# Side-chain choices in a minibinder for a MarR family regulator

The target is a DNA-binding MarR family transcriptional regulator from Micrococcaceae: MAAITAVMRTASIYLQRADAILKPHGLTFARFEVLALLGFSKRGSLPMSQASQLLQVHATSLTNSVDRLEATGLVRRIPHPTDGRTRLLELTAAGQQVLPAARGDLNEKLFAQSDLSGTDATEIFEILARFRKASGDFL

The starting binder has 68 residues: MNKKAVKKLEKLVEGANSNQRWLLIAMIFASDYLTPEQIAEVMERAVIKLGNKKALKQVRKFKDLVEN

Here is the predicted structure of the unmutated complex.
């Protein structure tokens, strides 16, 4: 009981801290992840379905994030050239400027303040995987 | 290339154990220090060294995103 509660509380704390750091940029962590993913794309664009798959979020959650990013001018939807069912997501010029500023703040204010190493992350993940498997959760 | 950032990315990739979300987070951490191309290369080499075929498949999806 105490170990599970501690894990849930720790995740909530880090998410709350990430959201607070991102708020001056007009972002939540979920919306920041969309920007970050697009920033990795060489083409600067990515199909909505591929973004949903790579982020491992439901299509509805992605749509909500993209709607907000589009409303604030950071991302746009454009038609897929050969598939009328698919929209491509693209960073705007504003999105390209916001992304490195927001990422820099997260790295400085959240991630650099963490003592977690790659080994620590592995140990935490392995512990969590055992709990999820015991509870019937699938990964 | 920032060797400290490379080593930190390698350690994060070793910890990811094929978790695709964790791999994305590792790329986000590294982005202040390395280009996307450098990140994909470091991650692929680290996963090949580990011999984790599932993680290699996930890293190659990110590498394709970065390169194409």
């Amino acid at each position: 009981m105490a170990a599970i509660t501690a894990v849930m509380r720790t995740a909530s704390i880090y998410l709350q801290r990430a959201d607070a750091i991102l708020k001056p940029h007009g972002l939540t962590f979920a919306r920041f992840e969309v920007l970050a993913l697009l920033g990795f794309s060489k083409r600067g664009s990515l199909p909505m379905s591929q973004a949903s798959q790579l982020l491992q979020v439901h299509a509805t959650s992605l749509t909500n994030s993209v709607d907000r990013l589009e409303a604030t001018g950071l991302v746009r939807r454009i038609p897929h050239p050969t598939d009328g069912r698919t929209r491509l997501l693209e960073l705007t010029a504003a999105g390209q400027q916001v992304l490195p500023a927001a990422r820099g703040d997260l790295n400085e204010k959240l991630f650099a303040q963490s003592d977690l190493s790659g080994t620590d992350a592995t140990e935490i993940f392995e512990i969590l995987a055992r709990f999820r498997k015991a509870s019937g959760d699938f990964l | 290339m920032n060797k400290k950032a490379v080593k930190k990315l390698e350690k994060l990739v070793e910890g990811a154990n094929s978790n695709q979300r964790w791999l994305l987070i590792a790329m986000i951490f590294a982005s202040d220090y390395l280009t996307p191309e450098q990140i994909a290369e470091v991650m692929e080499r680290a996963v090949i060294k580990l011999g984790n075929k599932k993680a290699l498949k996930q890293v190659r999806k990110f590498k394709d995103l970065v390169e194409n």

The site is largely helical. The target's Phe32, Ala36, Leu37, Phe40 and Leu54 offer hydrophobic surface, while its Glu33, Gln56, Arg103 and Asn107 offer polar partners. The binder meets them mainly with its second helix, and its fourth helix reaches the target loop from Ser41 to Arg43.

All structures and binding outcomes here are computed rather than measured. Each candidate makes substitutions in the current lead, the best binder so far, and is compared with it.

## 1. Position 29

With valine in place of the binder's Phe29, predicted affinity is much higher. Valine still rests against target Phe111, although a backbone hydrogen bond to target Asn107 is lost. The aromatic ring may simply be too bulky here. This candidate becomes the current lead.

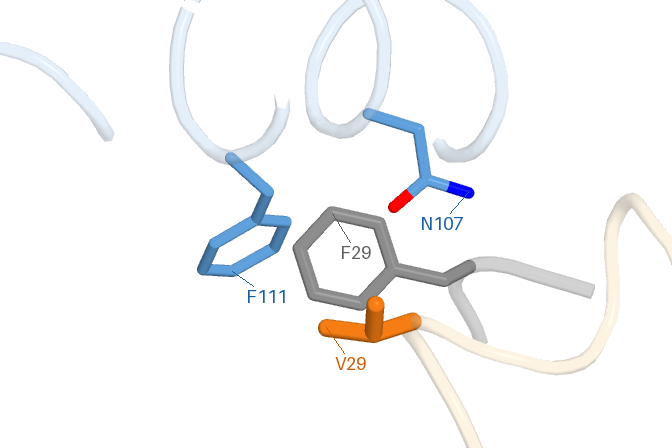
Valine in place of binder Phe29 beside target Asn107 and Phe111, with the old side chain gray, the new one orange and target residues blue. Dashes in these pictures mark polar contacts in a single prediction; some don't hold up in repeat predictions, and the text doesn't count them.

## 2. Position 14

Modelled with tryptophan in place of Glu14, the binder seems weaker. Glutamate has no consistent partner, whereas tryptophan reaches target Phe125. However, binder Asp32 loses its salt bridge to target Arg103, so the local gain may carry a cost elsewhere. Glu14 stays.

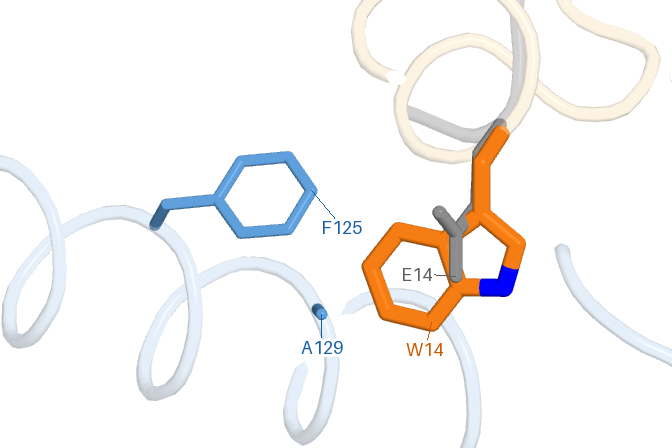
Tryptophan in place of Glu14, with target Phe125 and Ala129.

## 3. Positions 21 and 32

For tyrosine in place of Arg21 and threonine in place of Asp32, predicted binding is far lower. The original residues form salt bridges with target Glu33 and Arg103, respectively. The candidate cannot be placed reliably on the target, so its contacts are unknown and neither substitution can be singled out. Both are dropped.

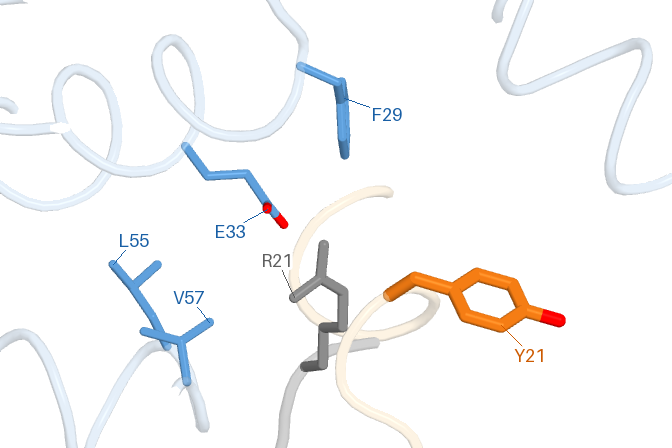
Tyrosine in place of Arg21, overlaid on the earlier design's pose, with target Phe29, Glu33, Leu55 and Val57.

## 4. Positions 15 and 22

Alanine in place of Gly15, together with glutamate in place of Trp22, pushes predicted binding upward. Alanine settles against target Phe125, which glycine only grazes. Glutamate pairs with the positive charge of target Arg132, where tryptophan has no stable contact. Either could contribute, and both enter the current lead.

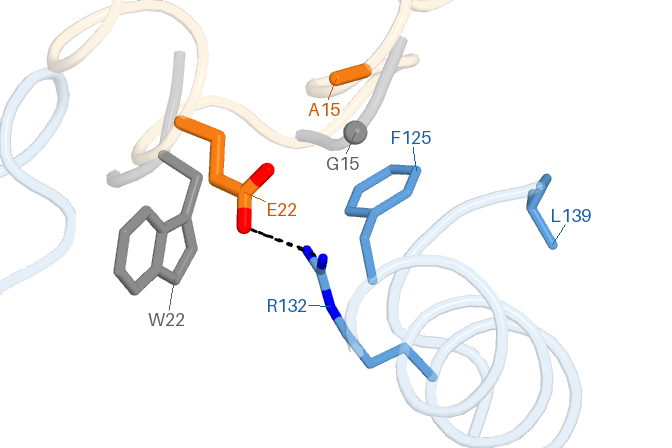
Glutamate in place of Trp22 and alanine in place of Gly15, with target Phe125, Arg132 and Leu139.

## 5. Positions 21, 61 and 68

With glutamate in place of both Arg21 and Lys61, and lysine in place of Asn68, computed affinity is much lower. The salt bridge from position 21 to target Glu33 gives way to neighbouring negative charges, a plausible but unisolated cause. Glu61 also loosens the contact with target Leu54, while Lys68 keeps the backbone bond to target Arg43. None is kept.

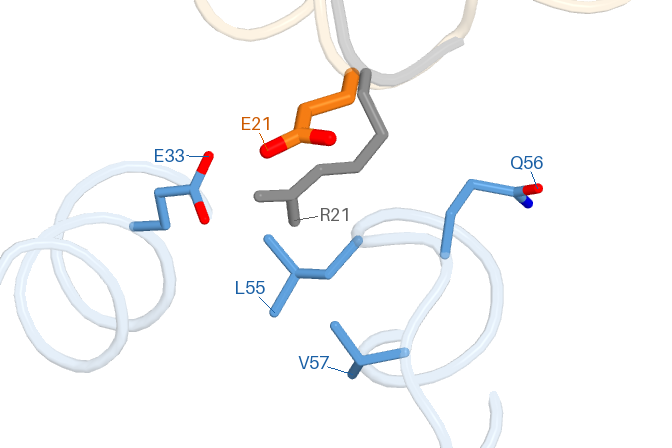
Glutamate in place of Arg21, with target Glu33, Leu55, Gln56 and Val57.

## 6. Position 29

The candidate with glycine in place of Val29 seems to bind about equally well in the model. Packing against target Phe111 disappears, and the backbone bond to target Asn107, present in the current lead, shifts to binder Ile28. Avoiding bulk here apparently matters more than touching that phenylalanine. Valine stays.

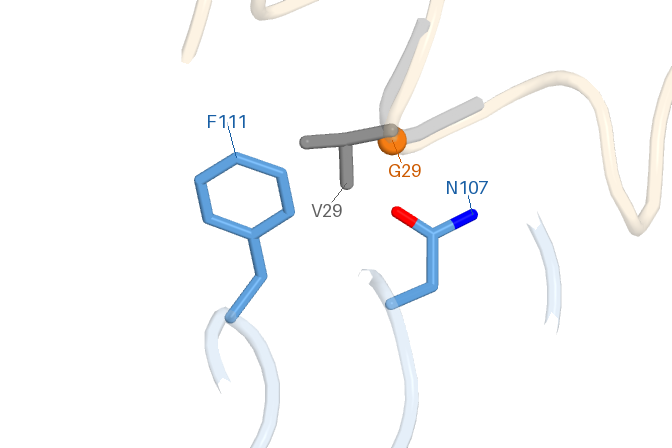
Glycine in place of Val29, with target Asn107 and Phe111.

## 7. Position 18

For methionine in place of Ser18, expected binding is far lower. Serine only skims the end of the target chain, while methionine adds packing and a backbone hydrogen bond with target Leu139. Meanwhile, binder Leu24 and Lys61 lose target Phe40 and Leu54, respectively, suggesting that the longer side chain disturbs the main interface. Serine is retained.

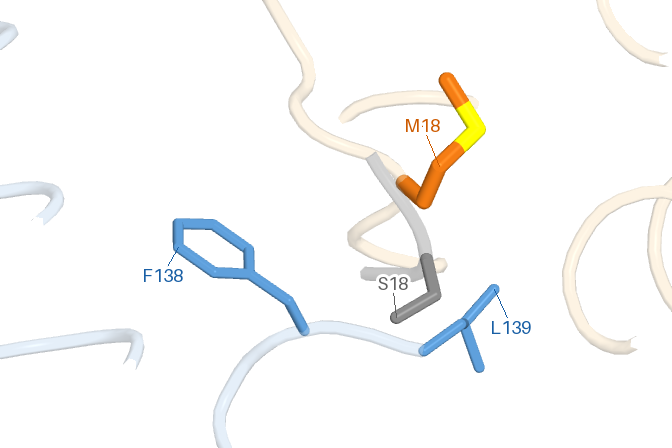
Methionine in place of Ser18, with target Phe138 and Leu139.

## 8. Position 20

Serine in place of Gln20 raises predicted binding. It gives up a hydrogen bond to the backbone of target Gln53 but keeps the one to Leu54. Binder Leu24 now reaches target Leu37, so a shorter polar side chain may let the helix seat better. Ser20 joins the current lead.

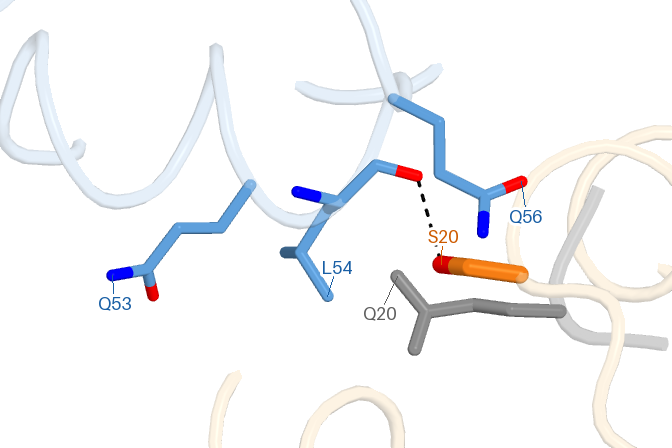
Serine in place of Gln20, with target Gln53, Leu54 and Gln56.

## 9. Positions 27 and 66

With leucine in place of Met27 and isoleucine in place of Val66, predicted affinity is lower. Both positions still touch target Phe40, but binder Pro36 no longer does. Shape around this ring may matter even when hydrophobic character is conserved. The current lead stands.

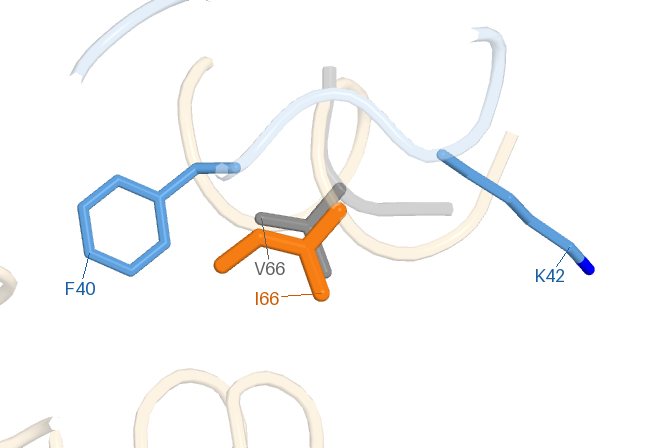
Isoleucine in place of Val66, with target Phe40 and Lys42.

## 10. Positions 17, 22 and 24

Modelled with glycine in place of Asn17, leucine in place of Glu22 and phenylalanine in place of Leu24, the binder seems about as strong. Phe24 keeps target Leu37 and Phe40 and adds Glu33, Ala36 and Leu55. Leu22 forfeits the salt bridge to target Arg132, and Gly17 scarcely meets target Phe138. Gains and losses may cancel, and nothing is carried forward.

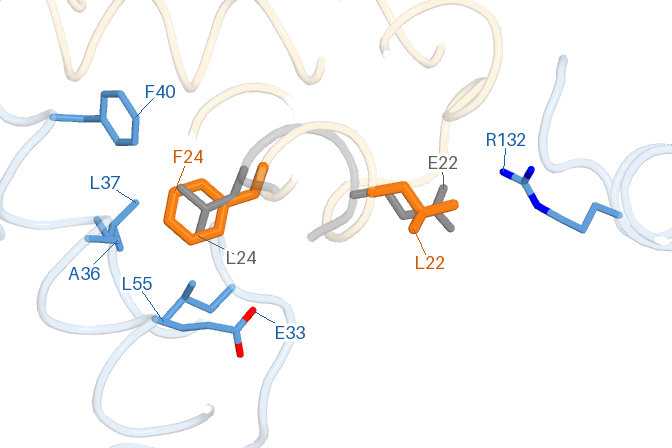
Phenylalanine in place of Leu24 and leucine in place of Glu22, with target Glu33, Leu37, Phe40 and Arg132.

## 11. Position 15

For glycine in place of Ala15, computed binding holds steady. Removing the methyl group nearly ends the contact with target Phe125. That contact seems dispensable, which points to position 22 as the likelier source of the gain in candidate 4. The current lead is unchanged.

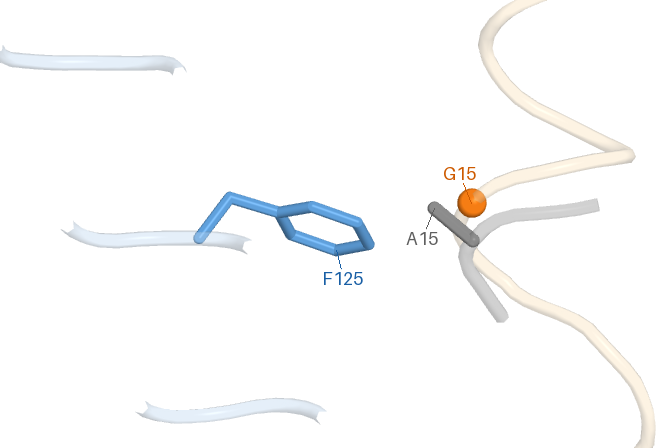
Glycine in place of Ala15, with target Phe125.

## 12. Position 36

Tryptophan in place of Pro36 drives predicted binding sharply downward. Either residue lies against target Phe40, but with tryptophan, binder Ser31 loses that ring. The large indole may crowd the area, or proline's rigidity may help start the third helix. Proline stays.

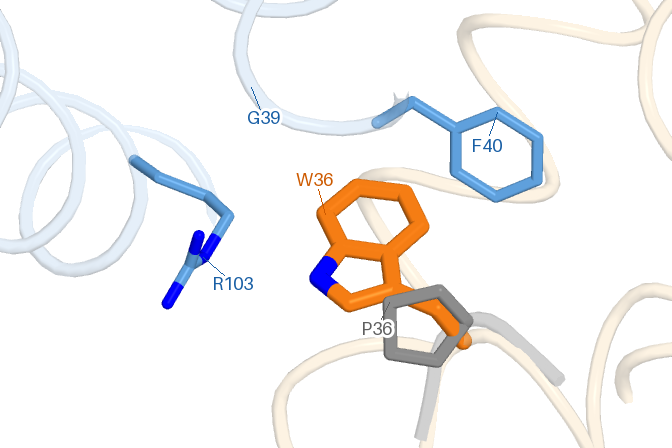
Tryptophan in place of Pro36, with target Gly39, Phe40 and Arg103.

## 13. Positions 18, 65 and 67

With methionine in place of Ser18, valine in place of Leu65 and asparagine in place of Glu67, expected affinity is lower. The shorter Val65 loses target Leu37 and the backbone bond to target Lys42, while positions 18 and 67 remain marginal contacts. Met18 is unfavorable alone, so the decline cannot be assigned to valine. All are set aside.

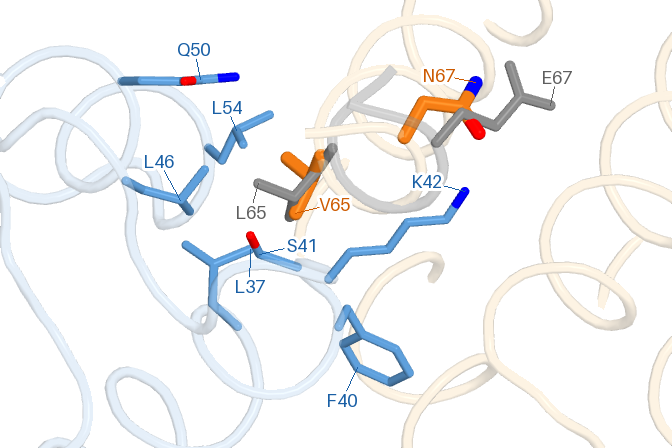
Valine in place of Leu65 and asparagine in place of Glu67, with target Leu37, Phe40, Ser41, Lys42 and Leu46.

## 14. Position 21

In the modelled complex, phenylalanine in place of Arg21 makes little apparent difference to binding. The salt bridge vanishes, but the ring lies against target Phe29 and Glu33, and the backbone bond to target Gln56 survives. Packing can evidently make up for the charge pair. Arginine remains.

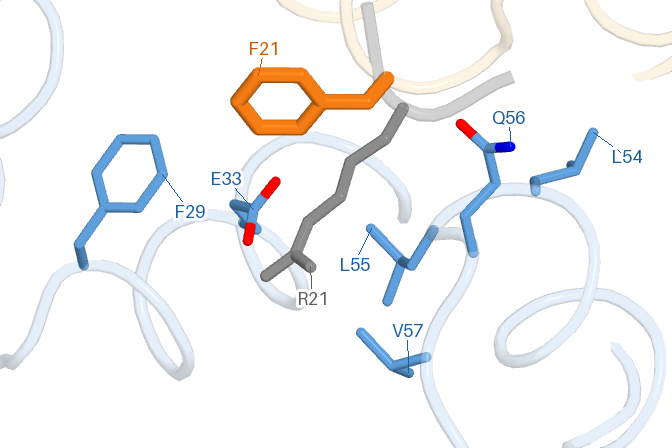
Phenylalanine in place of Arg21, with target Phe29, Glu33 and Gln56.

## 15. Positions 21, 27 and 62

For serine in place of Arg21, leucine in place of Met27 and tyrosine in place of Phe62, predicted binding is far lower. Serine loses arginine's contacts and supplies no lasting replacement. Leu27 stays on target Phe40, while Tyr62 trades target Leu54 for Leu37 and Phe40. These effects cannot be separated here, and the candidate is dropped.

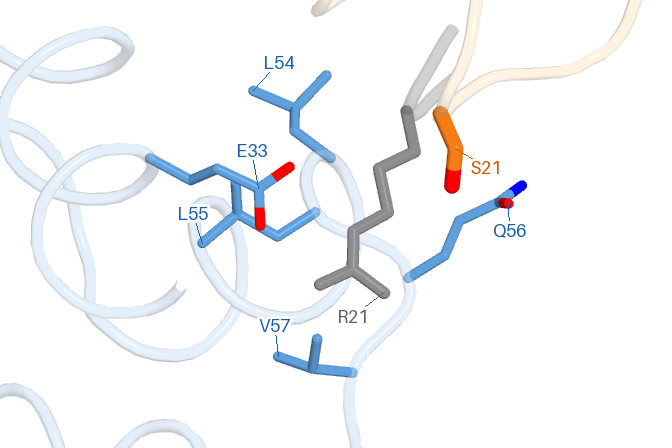
Serine in place of Arg21, with target Glu33, Leu55 and Gln56.

## 16. Position 27

Leucine in place of Met27, alone, sends computed binding steeply down. Both residues touch target Phe40, so the local contacts do not explain it. Binder Ser31 loses its hydrogen bond to target Arg103 and binder Leu65 loses target Leu46, hinting that branched leucine shifts the fit. It may also contribute to the declines in candidates 9 and 15. Methionine stays.

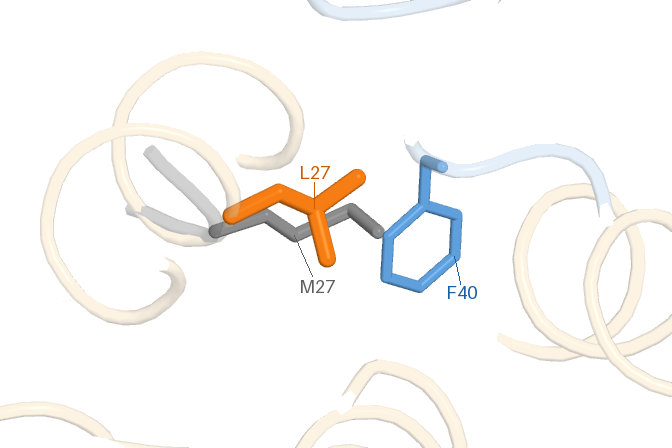
Leucine in place of Met27, with target Phe40.

## 17. Position 17

With methionine in place of Asn17, predicted affinity is similar. Both side chains lean on target Phe138 and no other contact changes, suggesting a tolerant loop position. The substitution is not adopted.

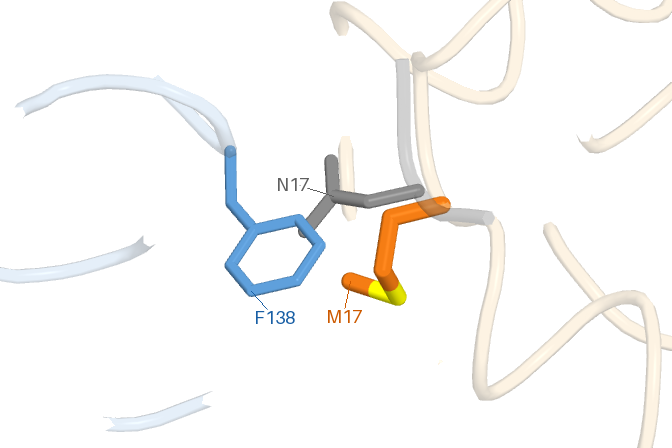
Methionine in place of Asn17, with target Phe138.

## 18. Position 68

Modelled with aspartate in place of Asn68, the binder seems essentially unchanged in strength. This terminal residue bonds to target Arg43 through its backbone, which probably explains why the added charge matters little. Asparagine is kept.

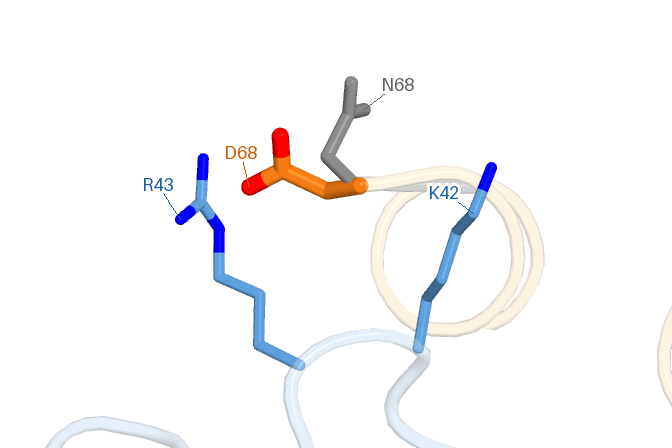
Aspartate in place of Asn68, with target Lys42 and Arg43.

## 19. Positions 15, 17 and 25

For glycine in place of both Ala15 and Asn17, with histidine in place of Ile25, predicted binding is higher. Histidine keeps isoleucine's contact with target Phe29, loses Phe111 and adds a hydrogen bond to target Glu33. Gly15 exchanges packing against target Phe125 for a backbone bond to Arg132, and Gly17 largely releases target Phe138. Histidine's polar ring plausibly suits its aromatic and acidic neighbours, but its effect is not isolated. All three substitutions are kept.

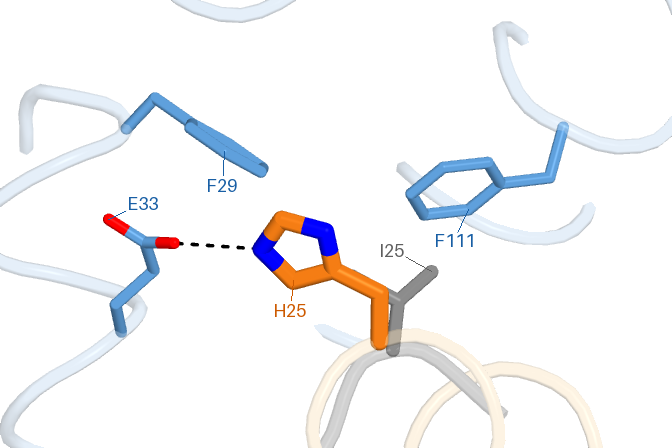
Histidine in place of Ile25, with target Phe29, Glu33 and Phe111.

## The resulting design and what the predictions favor

Candidate 19 is the best overall: MNKKAVKKLEKLVEGAGSNSRELLHAMIVASDYLTPEQIAEVMERAVIKLGNKKALKQVRKFKDLVEN

It carries glycine in place of Asn17, serine in place of Gln20, glutamate in place of Trp22, histidine in place of Ile25 and valine in place of Phe29. Its interface is modelled with confidence, and its predicted binding is far better than that of the start.

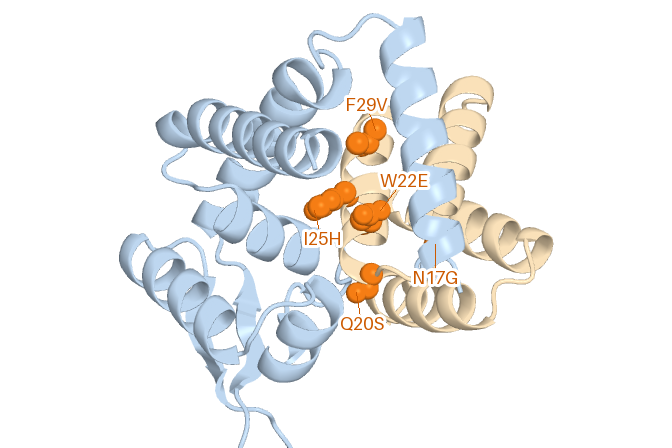
The final complex, with the target pale blue, the binder pale orange and side chains that differ from the start as orange spheres.

The predictions favor a well-fitted hydrophobic surface around target Leu37, Phe40 and Leu54, supplied by binder Leu24, Met27, Pro36, Phe62 and Val66. The evidence is clearest for flexible methionine at 27 and compact proline at 36. Binder Ile28 extends this surface to target Phe32 and Ala36, and binder Leu65 holds the loop at target Ser41.

Along the binder's second helix, they favor a short hydrogen-bonding residue at 20 and a small residue at 29. Target Glu33 is well served by binder Arg21 and His25, with phenylalanine tolerated at 21. Binder Glu22 and Asp32 partner target Arg132 and Asn107, although positions 22, 25 and 32 are tested only in combinations. Binder positions 15, 17 and 68 appear permissive.

The binder residues to avoid are phenylalanine at 29, leucine at 27, methionine at 18, tryptophan at 14 or 36, and probably a negative charge at 21. An added contact at the edge of the site seems a poor trade when established contacts are lost with it.